The target was a bacterial protein containing a cold-shock domain (CSD), a small fold known for binding single-stranded nucleic acids. The site was an aromatic β-sheet face bordered by charged residues.

Target sequence: MVAGRVKWFSDVKGFGFIIVDGEPEDVFVHFRVIEMAGRKTLVNDQKVELEYERTEKGPFATKVIPLNKEE

Starting antibody Fv: VH: QVQLVQSGAEVKKPGASVKVSCKASGYTFTSHYMHWVRQAPGQGLEWMGRIYPSDGYTKYAPRLQDRVTMTRDTSTSTVYMELSSLRSEDTAVYYCASGNISFYYWGQGTTVTVSS VL: DVVMTQSPLSLPVTLGQPASISCKSSQSDPDEYDSFLLNWFQQRPGQSPRRLIYQGSIRDPGVPDRFSGSGSGTDFTLKISRVEAEDVGVYYCLQEYQELDLFGQGTRLEIK

In silico complex, binder last:
């Protein structure tokens, strides 16, 4: 698992990209790999932990855990 | 070894309901969507919906959403698909499908016949 | 409502020759990433469907390299570089769109 930050996520299309320090390419994320309750979605700038694999089409997330801050 | 094992064939009358089961083994049941896809004789594949087994959250195809219900039992790693108010055009083979990148593992199919 | 339209619906091919199957999305808001949500399936006679290609172009384990997927926007293609007898069956595209999974109507591949 590595730390990342959501660059953007389309709630309508169900995918987006995550920025990971040290990774020059944005990491593609589909809602199906997001581990959360209910309807799976992310918001811009949201912190996450993720696993990803590099493919010939670039890095693709295989597991994404949204991080929420306590107040 | 991953397996998706479905319940046996069903014969139903119009207006009845059918409940098909799909038991998963060989992977973490709660972490992957389970989909249902049906195929009428001589016809193509039709996606019916999916369930996330961890919390039971569902999404159904709009054409079927008022007649289909999907549930799961995490203690038996089993998903159920129930289709109500059956019609002759619901005669089909019903498949469950799963995997981290969905539709990689498929059940053997369950034939449901709806006839007078 | 978005539909996936395949062409041709019936595809007779001579053994050893290439085959090409088209899949077109009716969505009004295509972007450069839609291909990441495009999958291809093979269904041999009497069998459950088998996924061949996911994320537009990535072959599943055990899928021969004569199968390739490409395309972007609304237009996607599955190619078989040299058709073999075992390739007989029906081929489906599936696009994941707005939480729905949308199958094309299928293309039946037959040997002439």
């Amino acid at each position: 698992m590595v730390a990342g930050r959501v660059k953007w996520f389309s709630d309508v299309k169900g995918f987006g990209f995550i920025i990971v320090d040290g990774e020059p390419e944005d990491v593609f994320v589909h809602f199906r790999v997001i581990e959360m309750a209910g309807r799976k979605t992310l918001v811009n700038d949201q912190k996450v932990e993720l696993e990803y694999e590099r493919t010939e089409k670039g890095p693709f997330a295989t597991k994404v855990i949204p991080l929420n801050k306590e107040e | 070894q991953v397996q998706l094992v479905q319940s046996g064939a069903e014969v139903k009358k119009p207006g009845a309901s059918v409940k098909v089961s799909c038991k998963a083994s060989g992977y973490t049941f709660t972490s992957h969507y389970m989909h249902w896809v049906r195929q009428a004789p001589g016809q193509g594949l039709e996606w019916m919906g999916r369930i996330y087994p961890s919390d039971g959250y569902t999404k159904y195809a709009p054409r079927l959403q008022d007649r289909v219900t999907m549930t799961r039992d995490t203690s038996t790693s089993t998903v159920y698909m129930e289709l109500s108010s059956l019609r002759s055009e619901d005669t089909a083979v019903y498949y469950c499908a799963s995997g981290n990148i969905s539709f990689y593992y498929w059940g053997q199919g369950t034939t449901v016949t709806v006839s007078s | 409502d978005v539909v996936m339209t395949q062409s041709p619906l019936s595809l007779p091919v001579t053994l050893g020759q290439p085959a090409s199957i088209s899949c077109k999305s009716s969505q009004s808001d295509p972007d450069e990433y839609d291909s990441f949500l495009l999958n291809w399936f093979q269904q041999r006679p009497g069998q459950s469907p088998r996924r061949l290609i996911y994320q537009g172009s990535i072959r599943d384990p055990g899928v021969p390299d004569r199968f390739s997927g490409s395309g972007s926007g609304t237009d996607f293609t599955l190619k078989i570089s040299r058709v073999e007898a075992e390739d007989v069956g029906v081929y489906y595209c599936l696009q994941e769109y707005q939480e729905l999974d949308l199958f094309g109507q299928g293309t039946r591949l037959e040997i002439k």

Each antibody chain was numbered sequentially, and residues not marked heavy or light belong to the target. Initially, the light chain covered the target's W8, F15, F17, F28 and F60, while the heavy chain lay against F31, R32 and K40. All structures and outcomes came from computational prediction, and none was measured.

The swap light D31→L, in CDR-L1, underperformed the starting design in silico. The aspartate had formed a salt bridge with target K13, whereas leucine only rested against that lysine. Nonpolar contact was apparently a poor substitute for the charge pair.

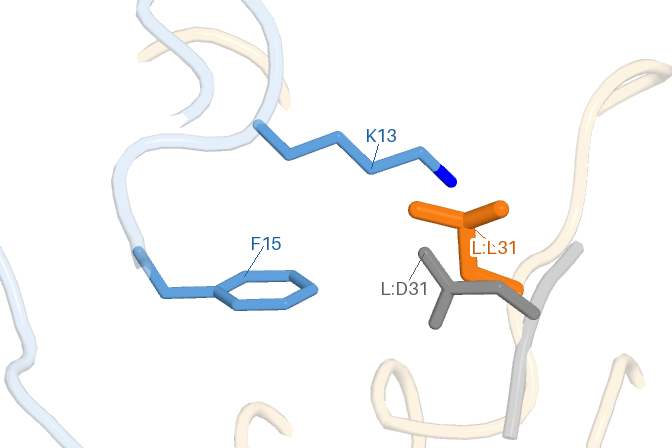
Light D31→L is shown near K13 and F15, with the old side chain gray, the new one orange and target residues blue. The close-ups each come from a single predicted structure, whose polar contacts are dashed; only those that persist from model to model count as bonds in the text.

In CDR-H3, heavy I101→R also underperformed the start. Isoleucine had only grazed target R32, and arginine reached E53 to form a salt bridge. Target R32 gained a salt bridge with light D101 but also came near the positive heavy R50, a repulsion that may have offset the gains.

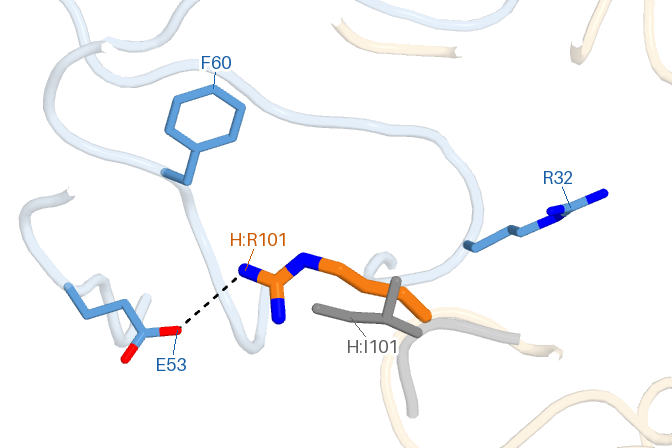
Heavy I101→R is shown with target R32, E53 and F60.

Heavy I101→F likewise underperformed in silico, leaving the start as the working design. The ring settled against target V33, and R32 again lay near both heavy R50 and light D101. Neither a charged nor an aromatic replacement had helped, suggesting that extra bulk suited this position poorly.

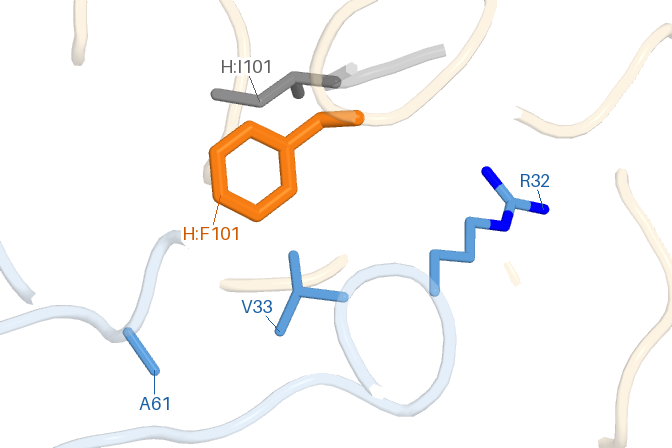
Heavy I101→F is shown with target R32, V33 and A61.

With light E96→P in CDR-L3, the design outperformed the start in silico and became the working design. Glutamate had made a hydrogen bond to target H30 and a salt bridge with R32, while proline scarcely reached R32. However, heavy N100 gained a backbone hydrogen bond to R32 and heavy I101 met H30. This rearrangement seemed to outweigh lost heavy-chain contacts with F31 and R39, as well as the approach of heavy R50 to R32.

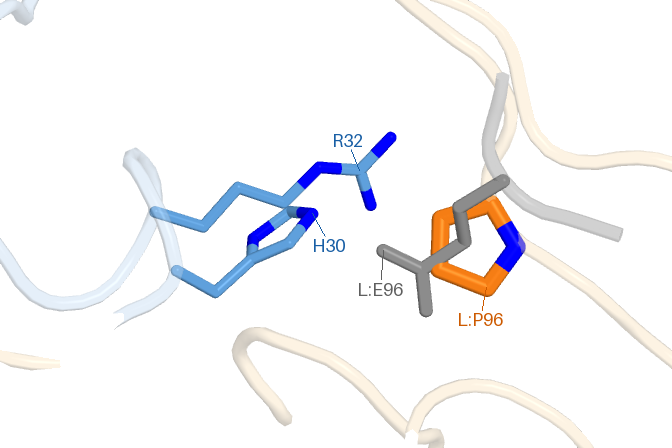
Light E96→P is shown with target H30 and R32.

Heavy D55→I + light D29→V underperformed the working design by a wide margin. The heavy CDR-H2 aspartate had brushed target M36, A37 and G38, and the light CDR-L1 aspartate had shared a backbone hydrogen bond with K13. No reliable complex was predicted afterwards. The β-branched replacements may have distorted either loop.

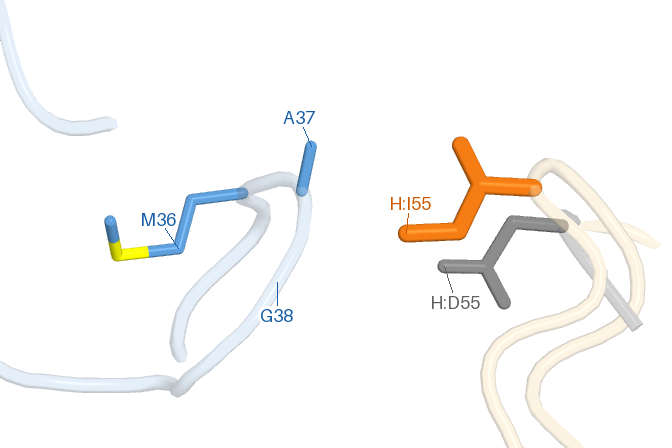
Heavy D55→I is shown with target M36, A37 and G38.

The CDR-L1 pair light D31→S + light F36→L outperformed the working design in silico, and both swaps were kept. By then the aspartate lay against target F15 instead of pairing with K13, and serine preserved that contact without placing a charge beside the ring. Leucine retained phenylalanine's contacts with F28, K57 and F60, while light Q55 lost a backbone hydrogen bond to K57. The contacts did not clearly explain the gain, and neither swap could be credited alone.

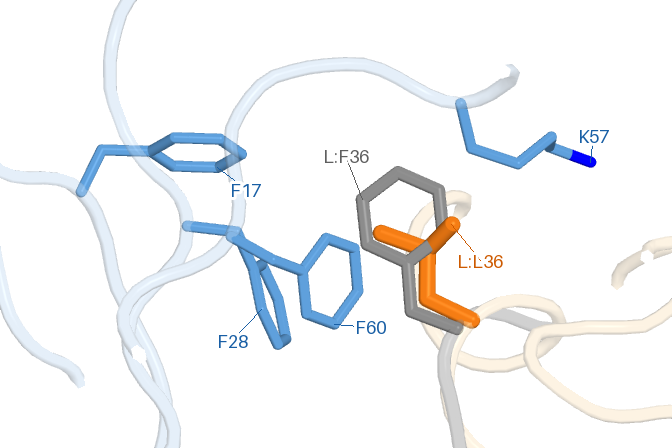
Light F36→L is shown with target F17, F28, K57 and F60.

A design carrying heavy Y52→P + light D101→S greatly underperformed. It removed the CDR-H2 tyrosine lying against target K40 and the CDR-L3 salt bridge to R32, and the antibody could no longer be placed with confidence. Either loss, or proline's constraint on the backbone, could have been responsible.

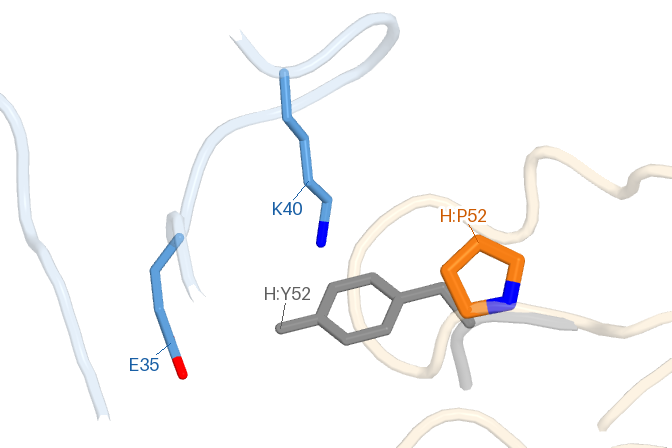
Heavy Y52→P is laid onto the earlier pose, beside target E35 and K40.

Light Y33→H, in CDR-L1, roughly matched the working design in silico and was not adopted. Histidine touched target W8, F15 and F17 just as tyrosine had, suggesting that a smaller flat ring could serve this aromatic patch about equally well.

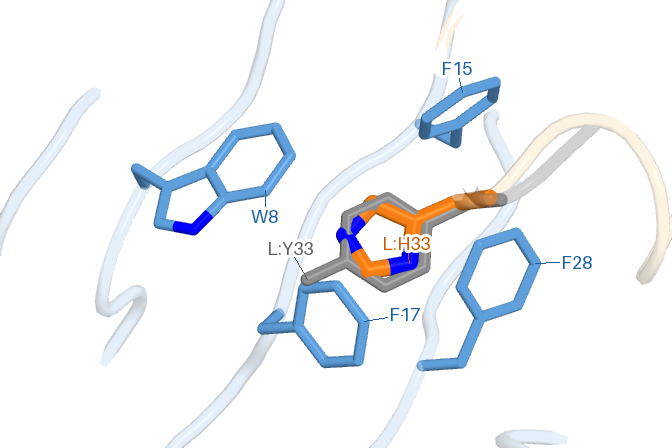
Light Y33→H is shown with target W8, F15, F17 and F28.

In CDR-H2, heavy Y52→K outperformed the working design in silico and was carried forward. Tyrosine's contact with target K40 gave way to a salt bridge between the new lysine and E35, and heavy N100 gained contact with V33. A long, positive side chain appeared well suited to this acidic point on the site's rim.

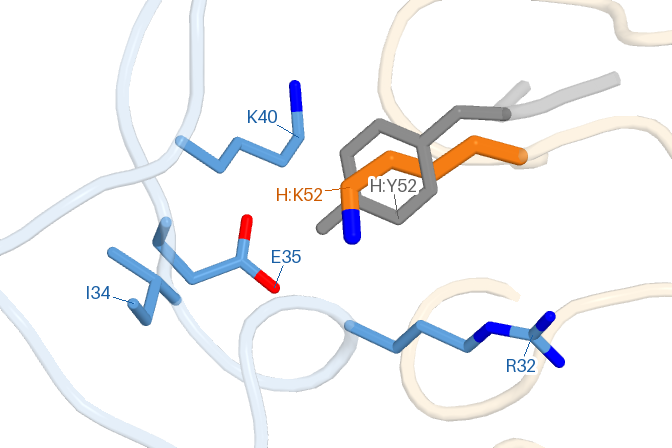
Heavy Y52→K is shown with target R32, I34, E35 and K40.

Heavy K52→N + heavy N100→W underperformed sharply. Asparagine exchanged the E35 salt bridge for hydrogen bonds to the target backbone at M36 and G38. In CDR-H3, tryptophan kept the V33 contact and added packing and a hydrogen bond at T62, but the backbone bond to R32 disappeared. The antibody shifted, bringing heavy Y33 onto F31 and K40 while separating light Y33 from W8 and light Q55 from T55. The new contacts seemingly could not compensate for those displaced.

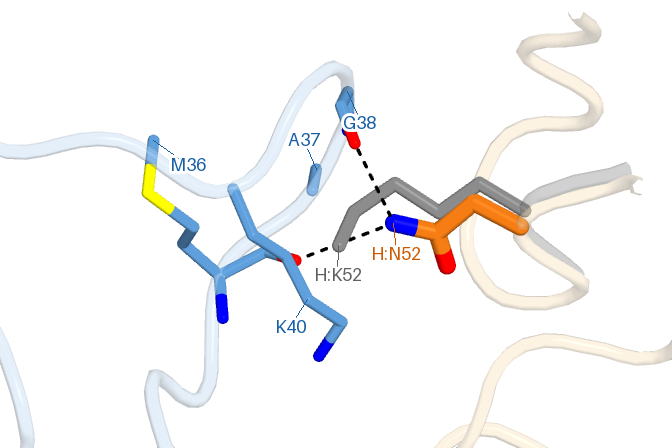
Heavy K52→N is shown near target M36, A37, G38 and K40, with the old binder laid onto the new pose.

Within CDR-L1, light Y33→V + light D34→E strongly underperformed in silico. Valine touched target F15, F17 and F28 but missed W8, which tyrosine had reached. Glutamate lay against F15 instead of keeping aspartate's salt bridge with K13. Light Q27 also lost its hydrogen bond to K13, and heavy N100 left V33. Both ring shape and acid length may have mattered, though their effects were not separated.

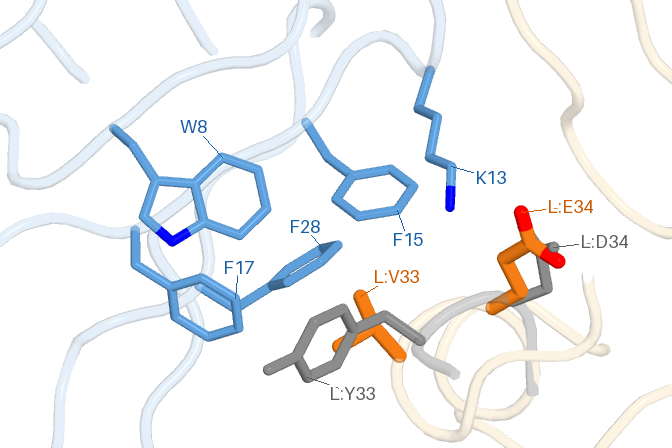
Light Y33→V + light D34→E is shown with target W8, K13, F15, F17 and F28.

Light D34→A + light L37→I, in the same loop, also underperformed badly and yielded no dependable binding geometry. Alanine could not maintain the salt bridge with target K13. Isoleucine, branching nearer the backbone, may have fitted poorly where leucine had nestled against F15, F28 and H30.

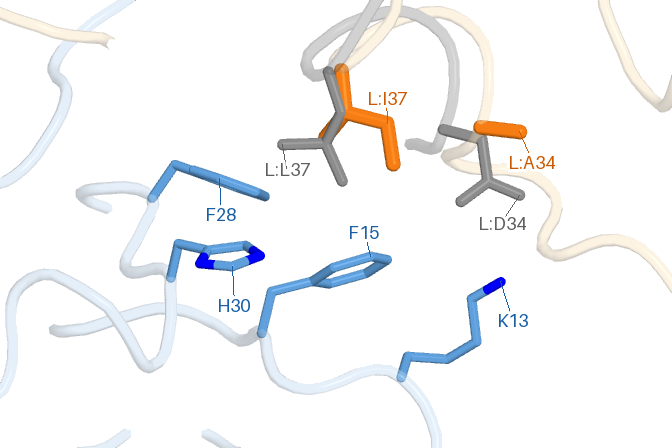
Light D34→A + light L37→I is laid onto the earlier pose, beside target K13, F15, F28 and H30.

The single CDR-H2 swap heavy D55→G severely underperformed in silico, leaving the antibody's placement uncertain. The aspartate had no persistent target contact in the working design, so contacts did not explain the result. Glycine may have loosened the loop that presented heavy K52.

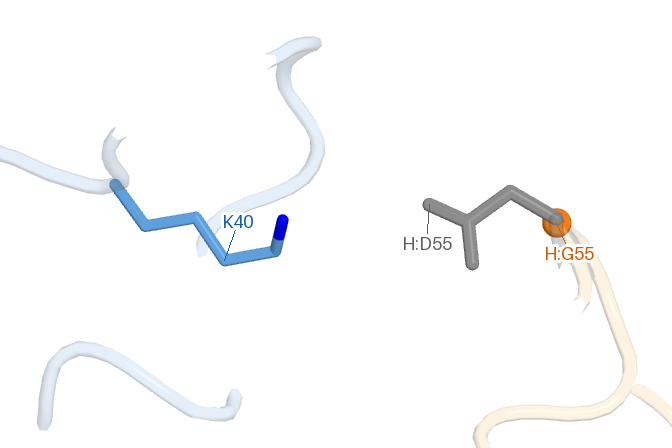
Heavy D55→G is laid onto the earlier pose, beside target K40.

With light S31→P + light Y33→R, the design underperformed by a large margin and gave no trustworthy complex. Serine had touched target F15, and tyrosine had covered W8, F15 and F17. Proline may have reshaped CDR-L1, or the flexible, charged arginine may have been a poor replacement for the ring.

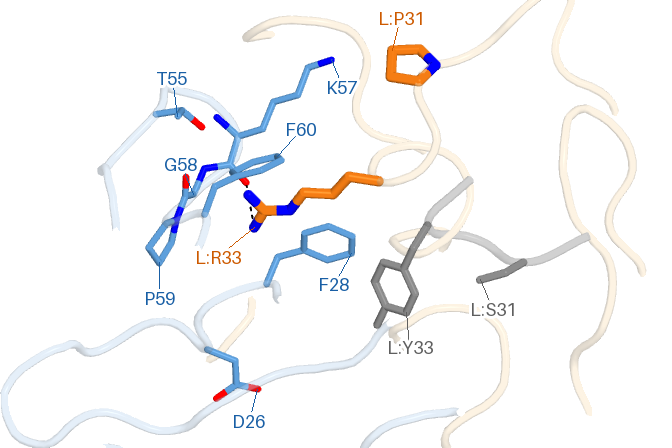
Light S31→P + light Y33→R is shown with target D26, F28, T55, K57, G58, P59 and F60.

Light D34→E + light E99→R greatly underperformed in silico, again without a reliable pose. The CDR-L1 aspartate had paired with target K13, and the CDR-L3 glutamate had rested on F31. Lengthening the former may have disrupted its salt bridge, while reversing the latter's charge may have repelled nearby R32.

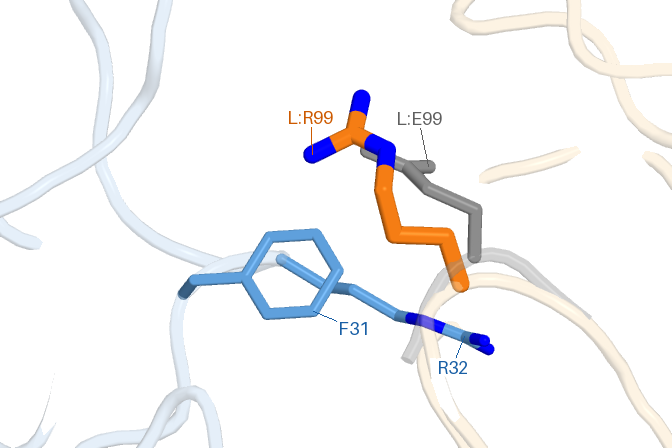
Light E99→R is laid onto the earlier pose, beside target F31 and R32.

The best design combined heavy Y52→K + light D31→S + light F36→L + light E96→P. It far outperformed the start in silico, and its interface was predicted with confidence.

Final sequence: VH: QVQLVQSGAEVKKPGASVKVSCKASGYTFTSHYMHWVRQAPGQGLEWMGRIKPSDGYTKYAPRLQDRVTMTRDTSTSTVYMELSSLRSEDTAVYYCASGNISFYYWGQGTTVTVSS VL: DVVMTQSPLSLPVTLGQPASISCKSSQSDPSEYDSLLLNWFQQRPGQSPRRLIYQGSIRDPGVPDRFSGSGSGTDFTLKISRVEAEDVGVYYCLQPYQELDLFGQGTRLEIK

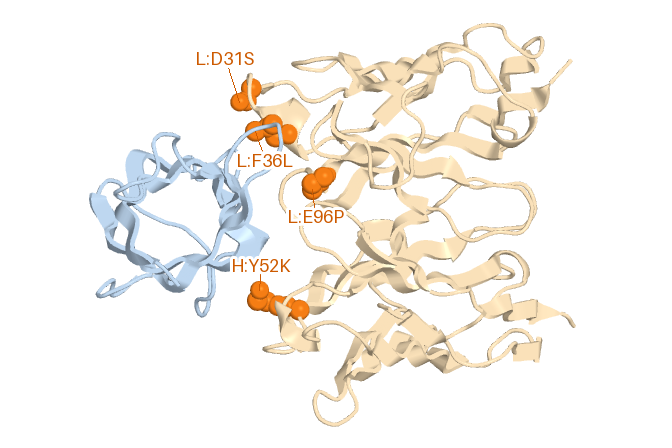
The final complex is shown with the target pale blue, the binder pale orange and side chains that differ from the start as orange spheres.

Overall, the predictions favored a binder that covered the target's aromatic face with uncharged CDR-L1 side chains. A flat ring, tyrosine or histidine, served at light 33 against W8, F15 and F17, accompanied by serine at light 31 and leucines at light 36 and 37 around F28. At the rim, they favored complementary charges: lysine at heavy 52 for E35, aspartate at light 34 for K13 and aspartate at light 101 for R32, although neither acid was tested alone. Proline was preferred to glutamate at light 96, with R32 held by backbone hydrogen bonds involving heavy N100, light Q98 and light L100. The predictions disfavored bulkier residues at heavy 101, replacement of heavy D55, and combinations that removed the ring at light 33 or disturbed those salt bridges at the rim.